The target is the UPF0696 protein C11orf68 homolog from the oyster Saccostrea cucullata. Its site spans a strand near the C-terminus, neighboring helices rich in acidic residues, and a short loop.

Target sequence: DDGFGWIRVVRSEKSKYENDSDEMDVLGLKEAWENLKASARDISKDKIFELANNFRVTAGKWMFFVSTGGKGDYLWSLVAKGIVNGNTLARKAKISASTLGRECPYANVHVVCIKNDNFCDEDQVYESERTIRSLGIKCQLQYKPDIFTRLEVYKNNIWNLRPTIYISNFDVISNATIIKEVW

The starting antibody Fv: VH: EVQLVESGGGVVQPGGSLRLSCAASGFFFFAKRLHWVRQAPGKGLEWVSVIRYSESLVYYADSVKGRFSISRDDSKNSLYLQMNSLRTEDTALYYCAKGNRYVRYINGPPYGILAVWGQGTTVTVSS VL: QSVLTQPPSASGTPGQRVTISCSGSSSNLGGRFVNWYQQLPGTAPKLLIYSNNNRESGVPDRFSGSKSGTSASLAISGLQSEDEADYYCAAHDENISEVFGGGTKLTVL

A model of the two together, with the target as the first chain:
Amino acid sequence: DDGFGWIRVVRSEKSKYENDSDEMDVLGLKEAWENLKASARDISKDKIFELANNFRVTAGKWMFFVSTGGKGDYLWSLVAKGIVNGNTLARKAKISASTLGRECPYANVHVVCIKNDNFCDEDQVYESERTIRSLGIKCQLQYKPDIFTRLEVYKNNIWNLRPTIYISNFDVISNATIIKEVW
Amino acid sequence: EVQLVESGGGVVQPGGSLRLSCAASGFFFFAKRLHWVRQAPGKGLEWVSVIRYSESLVYYADSVKGRFSISRDDSKNSLYLQMNSLRTEDTALYYCAKGNRYVRYINGPPYGILAVWGQGTTVTVSS
Amino acid sequence: QSVLTQPPSASGTPGQRVTISCSGSSSNLGGRFVNWYQQLPGTAPKLLIYSNNNRESGVPDRFSGSKSGTSASLAISGLQSEDEADYYCAAHDENISEVFGGGTKLTVL
């Protein structure tokens, strides 16, 4: 097999920050997005976040990157165990699989994504980060709302928008984390 | 760019009321922690109030508790400070302020750091 | 709220090093981060140093901060005339409120 995919872990219990009683309106979101693109001179993050909230497409994720190998496997095991054991706010995480098989010229970095239900609720985002750190994860974390992927707003988009909205750095000496908003 | 613009200041007699506004732009206003800080003429900075993502998560300095009420209107990207039962010692330049980063010791509460300030609106309480 | 104590004034000549102190208690500085703000005449405060010793973007490296126990310091090396301003330390107390020091007026002679 080619190994281009995700390995996922999911805890069956409902999230503390439940979002499953209100359905996402992805079709409405995409229609509103096309209208916004047609009518707006510039598109800002605040407009995209209004769309996310209005159409209930509010999931997001903390991400970190690891090299293929033992350290990456170990860090993923901490995350997966934390999810399954209920030691994190997050109930879902995923890691990009190694490129395997016929061709593997550039794939020696994996991304670990740890999801939460509502990025508009900053307490939920901060609590998710806190519980990730409690697993012993000390590398830099980056936060990306899912709406950017759904609207196909990637790095180097024509609006010059940055899909990462928070960066978390852990300082081992002070035993403290700094979460910076980025725009 | 991130901007905060205060308005609604003025001259009022002791016992009167004023409502200050802070118009925000350049960030997603919903759910963000916002502060009021004041500075009496010739004096230092005094923190007044904070509102978090929910109107039920509000905090006040002891000097204004029970008289001032902080609120937000996410549809208008606006923060408000309702000031009642005003006293001469409430005379000050009132700033709206926002953090753009948070710091936390592991398993501790997050601390906001006030990186963005408006230019202020002046409140004078005199007879 | 607890009080953070700063000297009311400080002075120096261009090129000198000046240190501004900030004294607190176990409830504000003991175990809490300290921030430093600069206020130029007639302007809003501006963040200089956060989390004890981290410089804000655009702040020259001649500004530095430190904290030990219930005391913190802002040091300005290579003093320049544009450094003339009021300087405030700040910390959170136990209740997420911010406590400011009384301020130090720095005069560059």

Residues are numbered sequentially along each chain, not by an antibody scheme. All structures and effects on binding are computed from predicted models of the interface, not measured.

In the starting design, which is the first baseline, heavy-chain CDR-H3 runs along the target strand and forms backbone hydrogen bonds with Asn175, Thr177, Ile179 and Glu181. CDR-H1 and CDR-H2 cover the region around target Cys120 to Asp123, while the light chain rests against target Ala176 and Ile178.

Heavy-chain Lys32Pro, in CDR-H1, reduces predicted binding. The lysine forms a salt bridge with target Glu181, hydrogen-bonds to Tyr166 and lies against Trp183, whereas proline only grazes target Glu122. The loss of a long, positive side chain that reaches three partners is the likely cause. The baseline is kept.

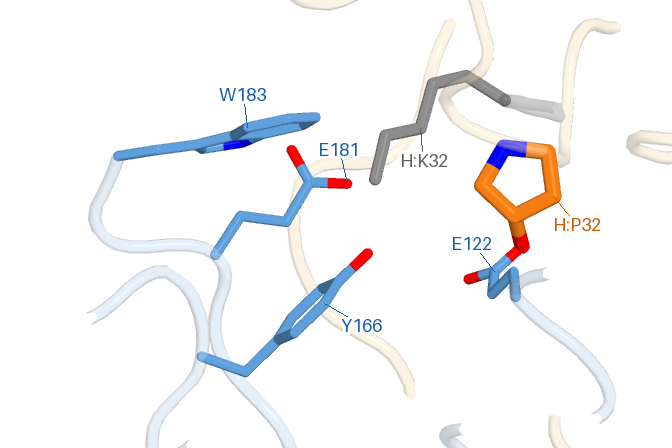
Heavy-chain Lys32Pro, with the old side chain in gray, the new one in orange, and target Glu122, Tyr166, Glu181 and Trp183 in blue. The close-ups each come from a single predicted structure, whose polar contacts are dashed; the description keeps to bonds found in a majority of the models.

With heavy-chain Tyr102Glu, Arg104Pro and Tyr105Glu, predicted affinity is far lower. In the baseline these CDR-H3 residues contact target Tyr126, Glu129 and Ala176, respectively, and the first two also pair with the strand's backbone. The variant cannot be placed reliably, so its contacts are unknown. Two new carboxylates may be repelled by the acidic site, but no single mutation can be blamed, and none is kept.

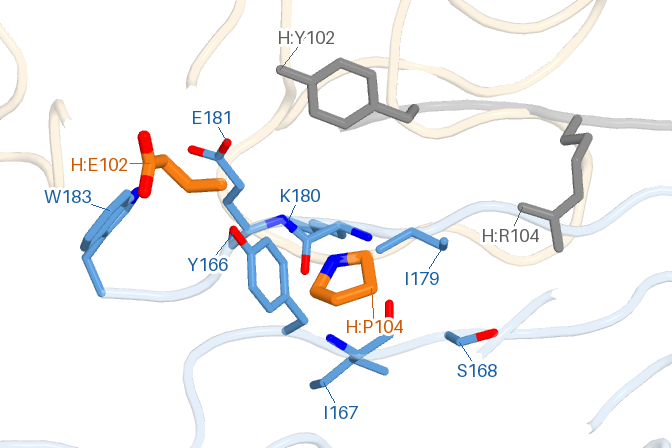
Heavy-chain Arg104Pro and Tyr102Glu, laid onto the baseline pose, with target Tyr166, Ile179, Lys180 and Glu181.

Heavy-chain Asn107Tyr leaves predicted binding essentially unchanged. This CDR-H3 asparagine only brushes target Arg130, and the tyrosine finds no lasting partner, although neighboring heavy-chain Ile106 settles against target Asn175. The position seems to contribute little, and the baseline stands.

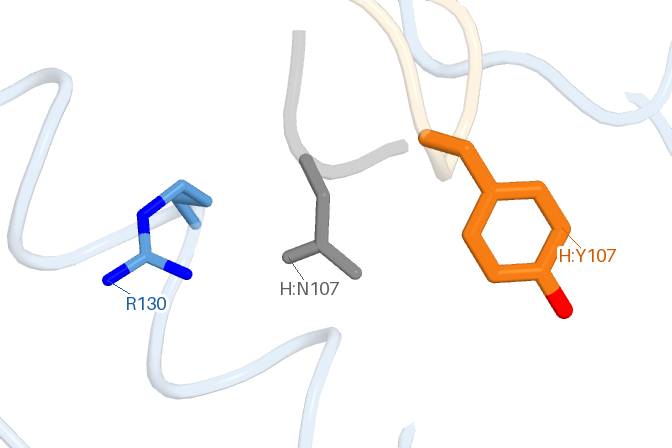
Heavy-chain Asn107Tyr with target Arg130.

The variant with heavy-chain Arg52His, Tyr102Met and Arg104Ala is a poorer predicted binder and is dropped. In CDR-H2, histidine replaces a salt bridge to target Asp123 with a hydrogen bond. Methionine lies on target Ile178 and Lys180, giving up the tyrosine's packing with Tyr126 and its backbone bond to Ile179. Alanine loses the salt bridge to target Glu129 and the backbone bond to Thr177. The pose shifts, and heavy-chain Lys32 leaves target Tyr166 and Trp183, so the cost may be spread across the interface.

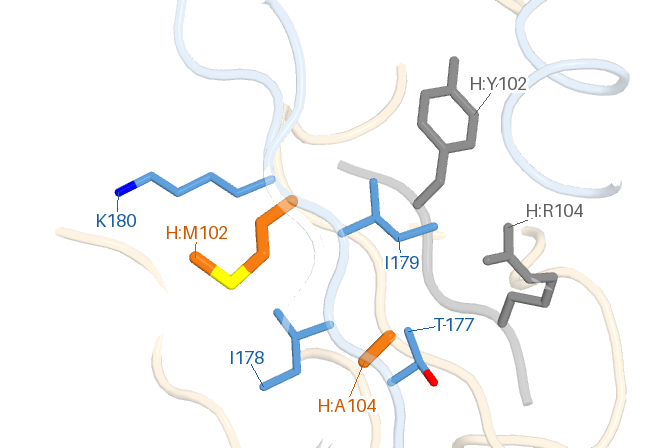
Heavy-chain Tyr102Met and Arg104Ala with target Thr177 to Lys180, the old binder laid onto the new pose.

Heavy-chain Tyr105Ser is computed to be about neutral. The tyrosine rests on target Ala176, while serine scarcely reaches that residue or Asn175. Heavy-chain Ile106 gains packing with target Asn175, and heavy-chain Lys32 loses it with target Trp183. The ring appears dispensable, but the baseline retains it.

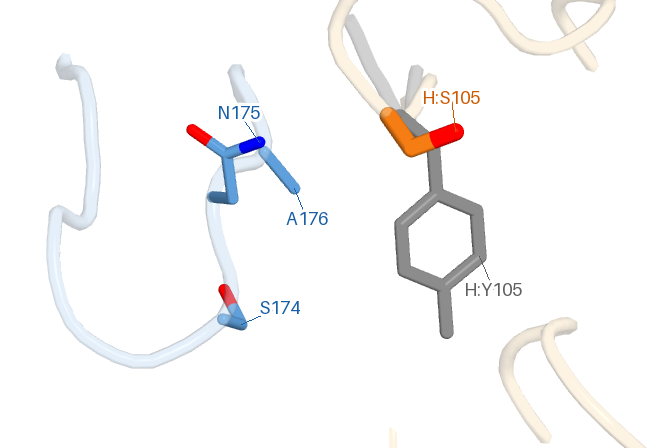
Heavy-chain Tyr105Ser with target Ser174, Asn175 and Ala176.

Combining heavy-chain Arg52Met and Arg104Gln with light-chain Tyr50Ile lowers predicted affinity. Methionine touches target Asp123 but cannot pair with its charge, and glutamine lies on target Ile178, away from Glu129 and Thr177. The light-chain framework tyrosine also contacts target Ile178, while isoleucine makes no stable contact. In the shifted pose, target Glu181 loses its bonds to heavy-chain Lys98 and Asn100 and pairs with heavy-chain Arg101, suggesting that CDR-H3 has slipped along the strand. The variant is set aside.

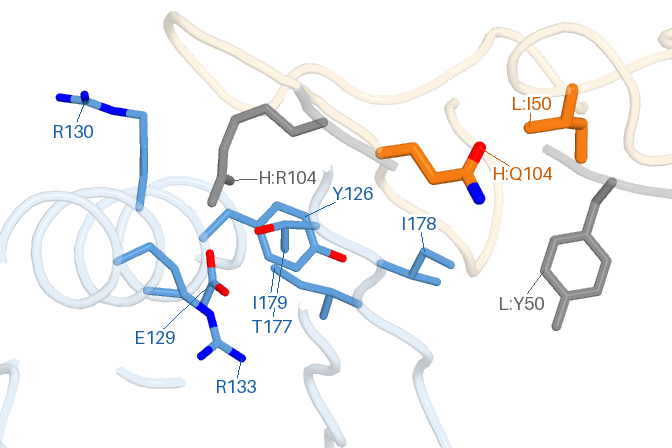
Heavy-chain Arg104Gln and light-chain Tyr50Ile with target Glu129, Arg130, Thr177 and Ile178.

For heavy-chain Arg104Pro alone, predicted binding is about the same, and the baseline stays. Proline has neither a charge nor a backbone NH, and it loses the salt bridge to target Glu129, the packing with Arg130 and the backbone bond to Thr177. The pose shifts and two bonds to target Glu181 break. New contacts may compensate: heavy-chain Phe28 meets target Lys45, heavy-chain Phe30 meets target Phe49, and heavy-chain Arg52 forms a salt bridge with target Asp121. Losing this arginine is therefore not enough to explain the earlier declines.

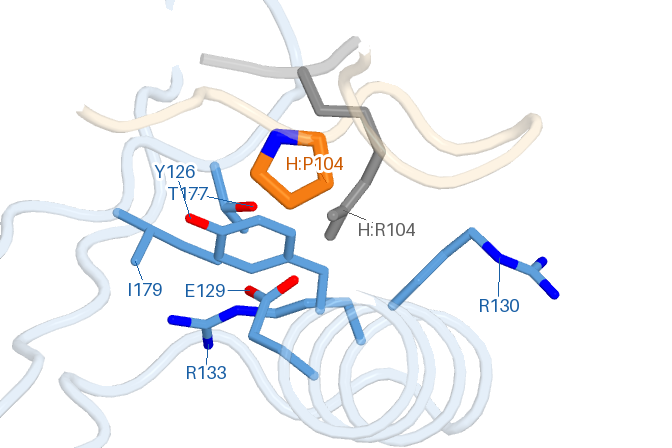
Heavy-chain Arg104Pro with target Tyr126, Glu129, Arg130 and Thr177.

Together, heavy-chain Phe28Tyr, Tyr53Ala and Tyr105Thr are computed to be unfavorable. The new CDR-H1 tyrosine stays on target Phe49 and Cys120 and trades contact with Asp46 for a hydrogen bond to Asn53. Alanine removes CDR-H2 packing against target Asp121, and threonine only skims target Asn175 and Ala176. Since serine is tolerated at heavy-chain position 105, the ring lost at 53 is a plausible cause, though it is not tested alone. None is carried forward.

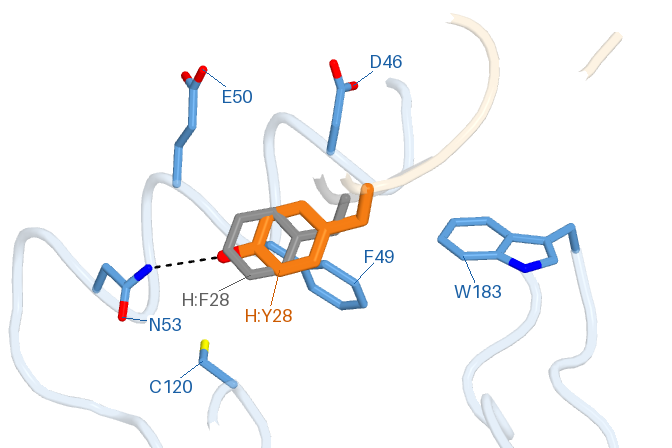
Heavy-chain Phe28Tyr with target Asp46, Phe49, Asn53 and Cys120.

Heavy-chain Phe27Val, Asn100Ser, Tyr102Phe and Ile106Val make little difference to predicted affinity. All three CDR-H3 positions keep their backbone bonds to the strand, and phenylalanine still lies against target Tyr126, so the hydroxyl seems unnecessary here. Heavy-chain Val27 packs against target Trp183 and heavy-chain Val106 against target Phe170 and Asn175, while heavy-chain Phe28 leaves target Cys120. The starting design remains the baseline.

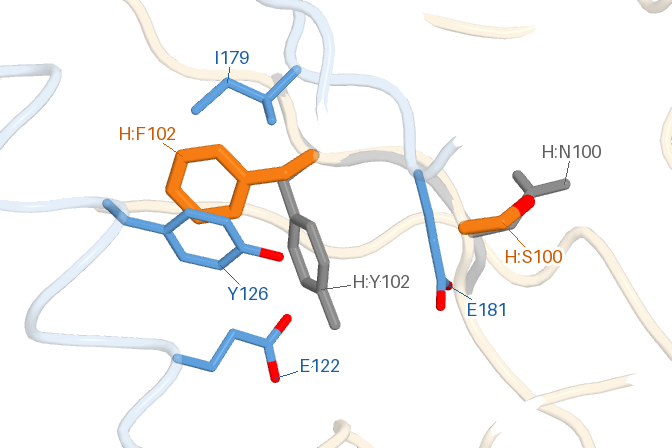
Heavy-chain Tyr102Phe and Asn100Ser with target Glu122, Tyr126, Ile179 and Glu181.

Heavy-chain Pro110Leu improves predicted binding. This CDR-H3 proline has no consistent contact, whereas leucine reaches the ring of target Tyr126 on its helix. Nearby, heavy-chain Tyr102 gains a hydrogen bond and packing with target Glu181, and heavy-chain Arg104 bonds to the backbone of target Tyr126, although heavy-chain Phe30 loosens from target Cys120. Hydrophobic cover for the ring, perhaps with a better-seated loop, probably explains the gain. This variant becomes the baseline.

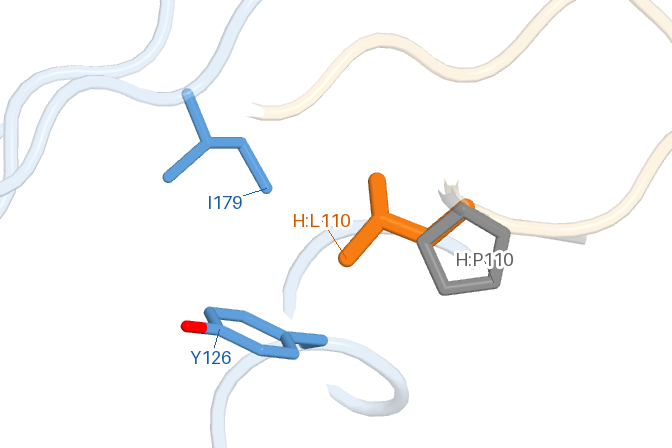
Heavy-chain Pro110Leu with target Tyr126 and Ile179.

Adding heavy-chain Phe30Lys, Asn100Thr and Ile106Leu gives higher predicted affinity. The direct contacts do not explain why. Lysine, like the phenylalanine, makes only glancing contact, threonine keeps the backbone bond to target Glu181 with less packing, and leucine loses its hold on target Asn175 in this model. A new salt bridge between heavy-chain Arg33 and target Glu122 may help, as may extra positive charge near an acidic surface. All three mutations are carried forward.

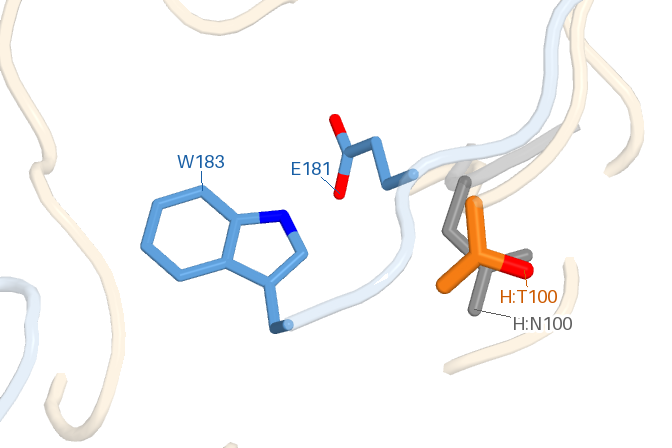
Heavy-chain Asn100Thr with target Glu181 and Trp183.

The variant with heavy-chain Arg33Ser, Tyr53His and Gly99Pro plus light-chain Asn54Lys is a better predicted binder. Serine gives up salt bridges to target Glu122 and Asp123 but hydrogen-bonds to Glu122. Where tyrosine simply lies against target Asp123, histidine hydrogen-bonds to both Asp121 and Asp123. Proline, like glycine, hardly contacts target Glu181. In CDR-L2, lysine brings a previously unengaged position into a salt bridge with target Asp171 and against Ile178. A like-charge approach between heavy-chain Arg101 and target Lys180 also disappears. Better polar matching is a reasonable explanation for the group as a whole, and all four join the baseline.

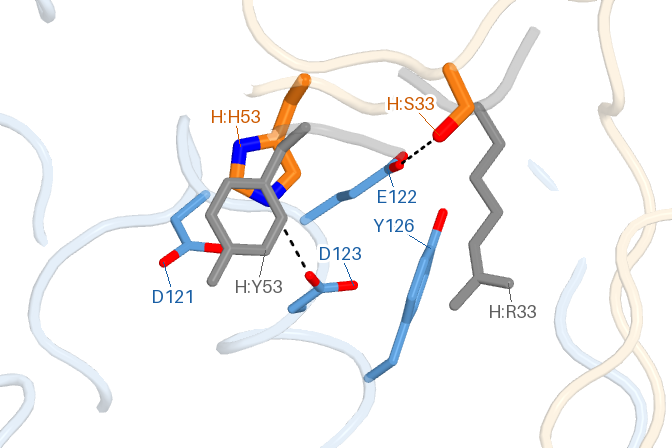
Heavy-chain Tyr53His and Arg33Ser with target Asp121, Glu122, Asp123 and Tyr126.

With the heavy-chain reversions Ser33Arg and Thr100Asn, plus light-chain Leu29Ile, predicted binding is effectively unchanged. Arginine regains its salt bridges to target Glu122 and Asp123, asparagine keeps the backbone bond to target Glu181, and the CDR-L1 position stays out of steady contact. The bridges may be offset as heavy-chain Arg101 and Arg104 approach the positive target residues Lys180 and Arg130. Neither the serine nor the threonine appears essential, though both remain in the baseline.

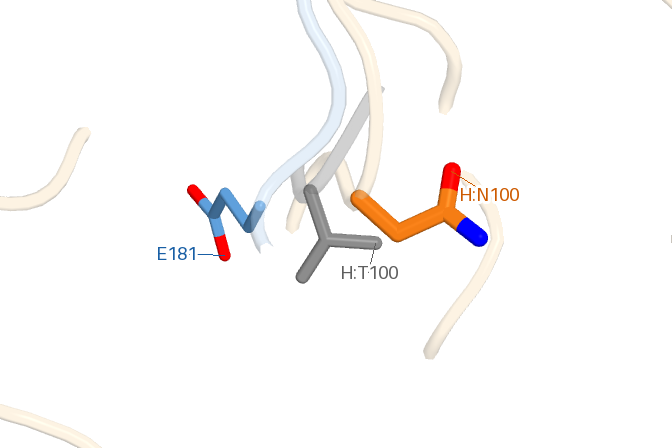
Heavy-chain Thr100Asn with target Glu181.

Heavy-chain Arg104Ile and Leu106Thr with light-chain Tyr50Arg reduce predicted binding sharply. In the current baseline, the two heavy-chain residues form backbone bonds to target Thr177 and Asn175, and their side chains reach target Glu129 and Arg133, respectively. Their replacements merely lie against target Ile178 and Ala176. The light-chain arginine loses the tyrosine's hydrogen bond to target Lys180, whose charge may repel it, and the pose shifts. Releasing several points on the strand at once probably accounts for the large drop, and the variant is not kept.

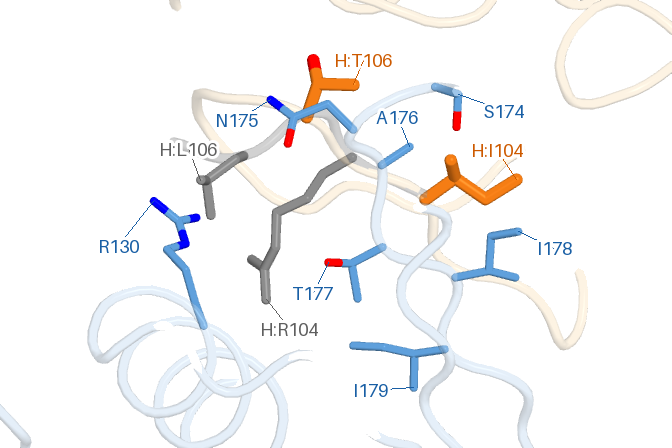
Heavy-chain Arg104Ile and Leu106Thr with target Arg130 and Ser174 to Ile179.

The best design carries heavy-chain Phe30Lys, Arg33Ser, Tyr53His, Gly99Pro, Asn100Thr, Ile106Leu and Pro110Leu, with light-chain Asn54Lys. It is a far better predicted binder than the starting Fv, and its interface is modelled with confidence.

Final sequence: VH: EVQLVESGGGVVQPGGSLRLSCAASGFFFKAKSLHWVRQAPGKGLEWVSVIRHSESLVYYADSVKGRFSISRDDSKNSLYLQMNSLRTEDTALYYCAKPTRYVRYLNGPLYGILAVWGQGTTVTVSS VL: QSVLTQPPSASGTPGQRVTISCSGSSSNLGGRFVNWYQQLPGTAPKLLIYSNNKRESGVPDRFSGSKSGTSASLAISGLQSEDEADYYCAAHDENISEVFGGGTKLTVL

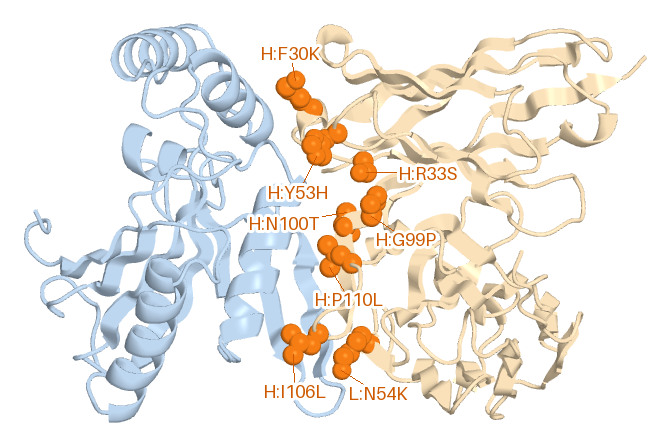
The final complex, with the target in pale blue, the binder in pale orange and the side chains that differ from the start as orange spheres.

The predictions favor a CDR-H3 whose backbone pairs with the target strand from Asn175 to Glu181, through heavy-chain positions 100, 102, 104 and 106. Beside that strand, they favor hydrophobic cover for target Tyr126, with leucine at heavy-chain 110, the only gain isolated to one mutation, and probably an aromatic ring at heavy-chain 102. Heavy-chain Phe28 supplies further packing against target Phe49 and Cys120.

The target's acidic residues are best matched in these models by positive or hydrogen-bonding side chains. The clearest case is heavy-chain Lys32, which shares target Glu181 with heavy-chain Lys98. Grouped mutations also support heavy-chain Arg52 and His53 at target Asp121 to Asp123, light-chain Lys54 at target Asp171, and keeping light-chain Tyr50 beside the strand. Heavy-chain positions 33, 100, 105 and 107 allow some variation.

The predictions disfavor proline at heavy-chain 32 and, less certainly, acidic residues along the paired stretch of CDR-H3 or alanine at heavy-chain 53. Heavy-chain Arg104 can be replaced by proline alone, but every variant that changes it along with other contact residues has lower predicted affinity.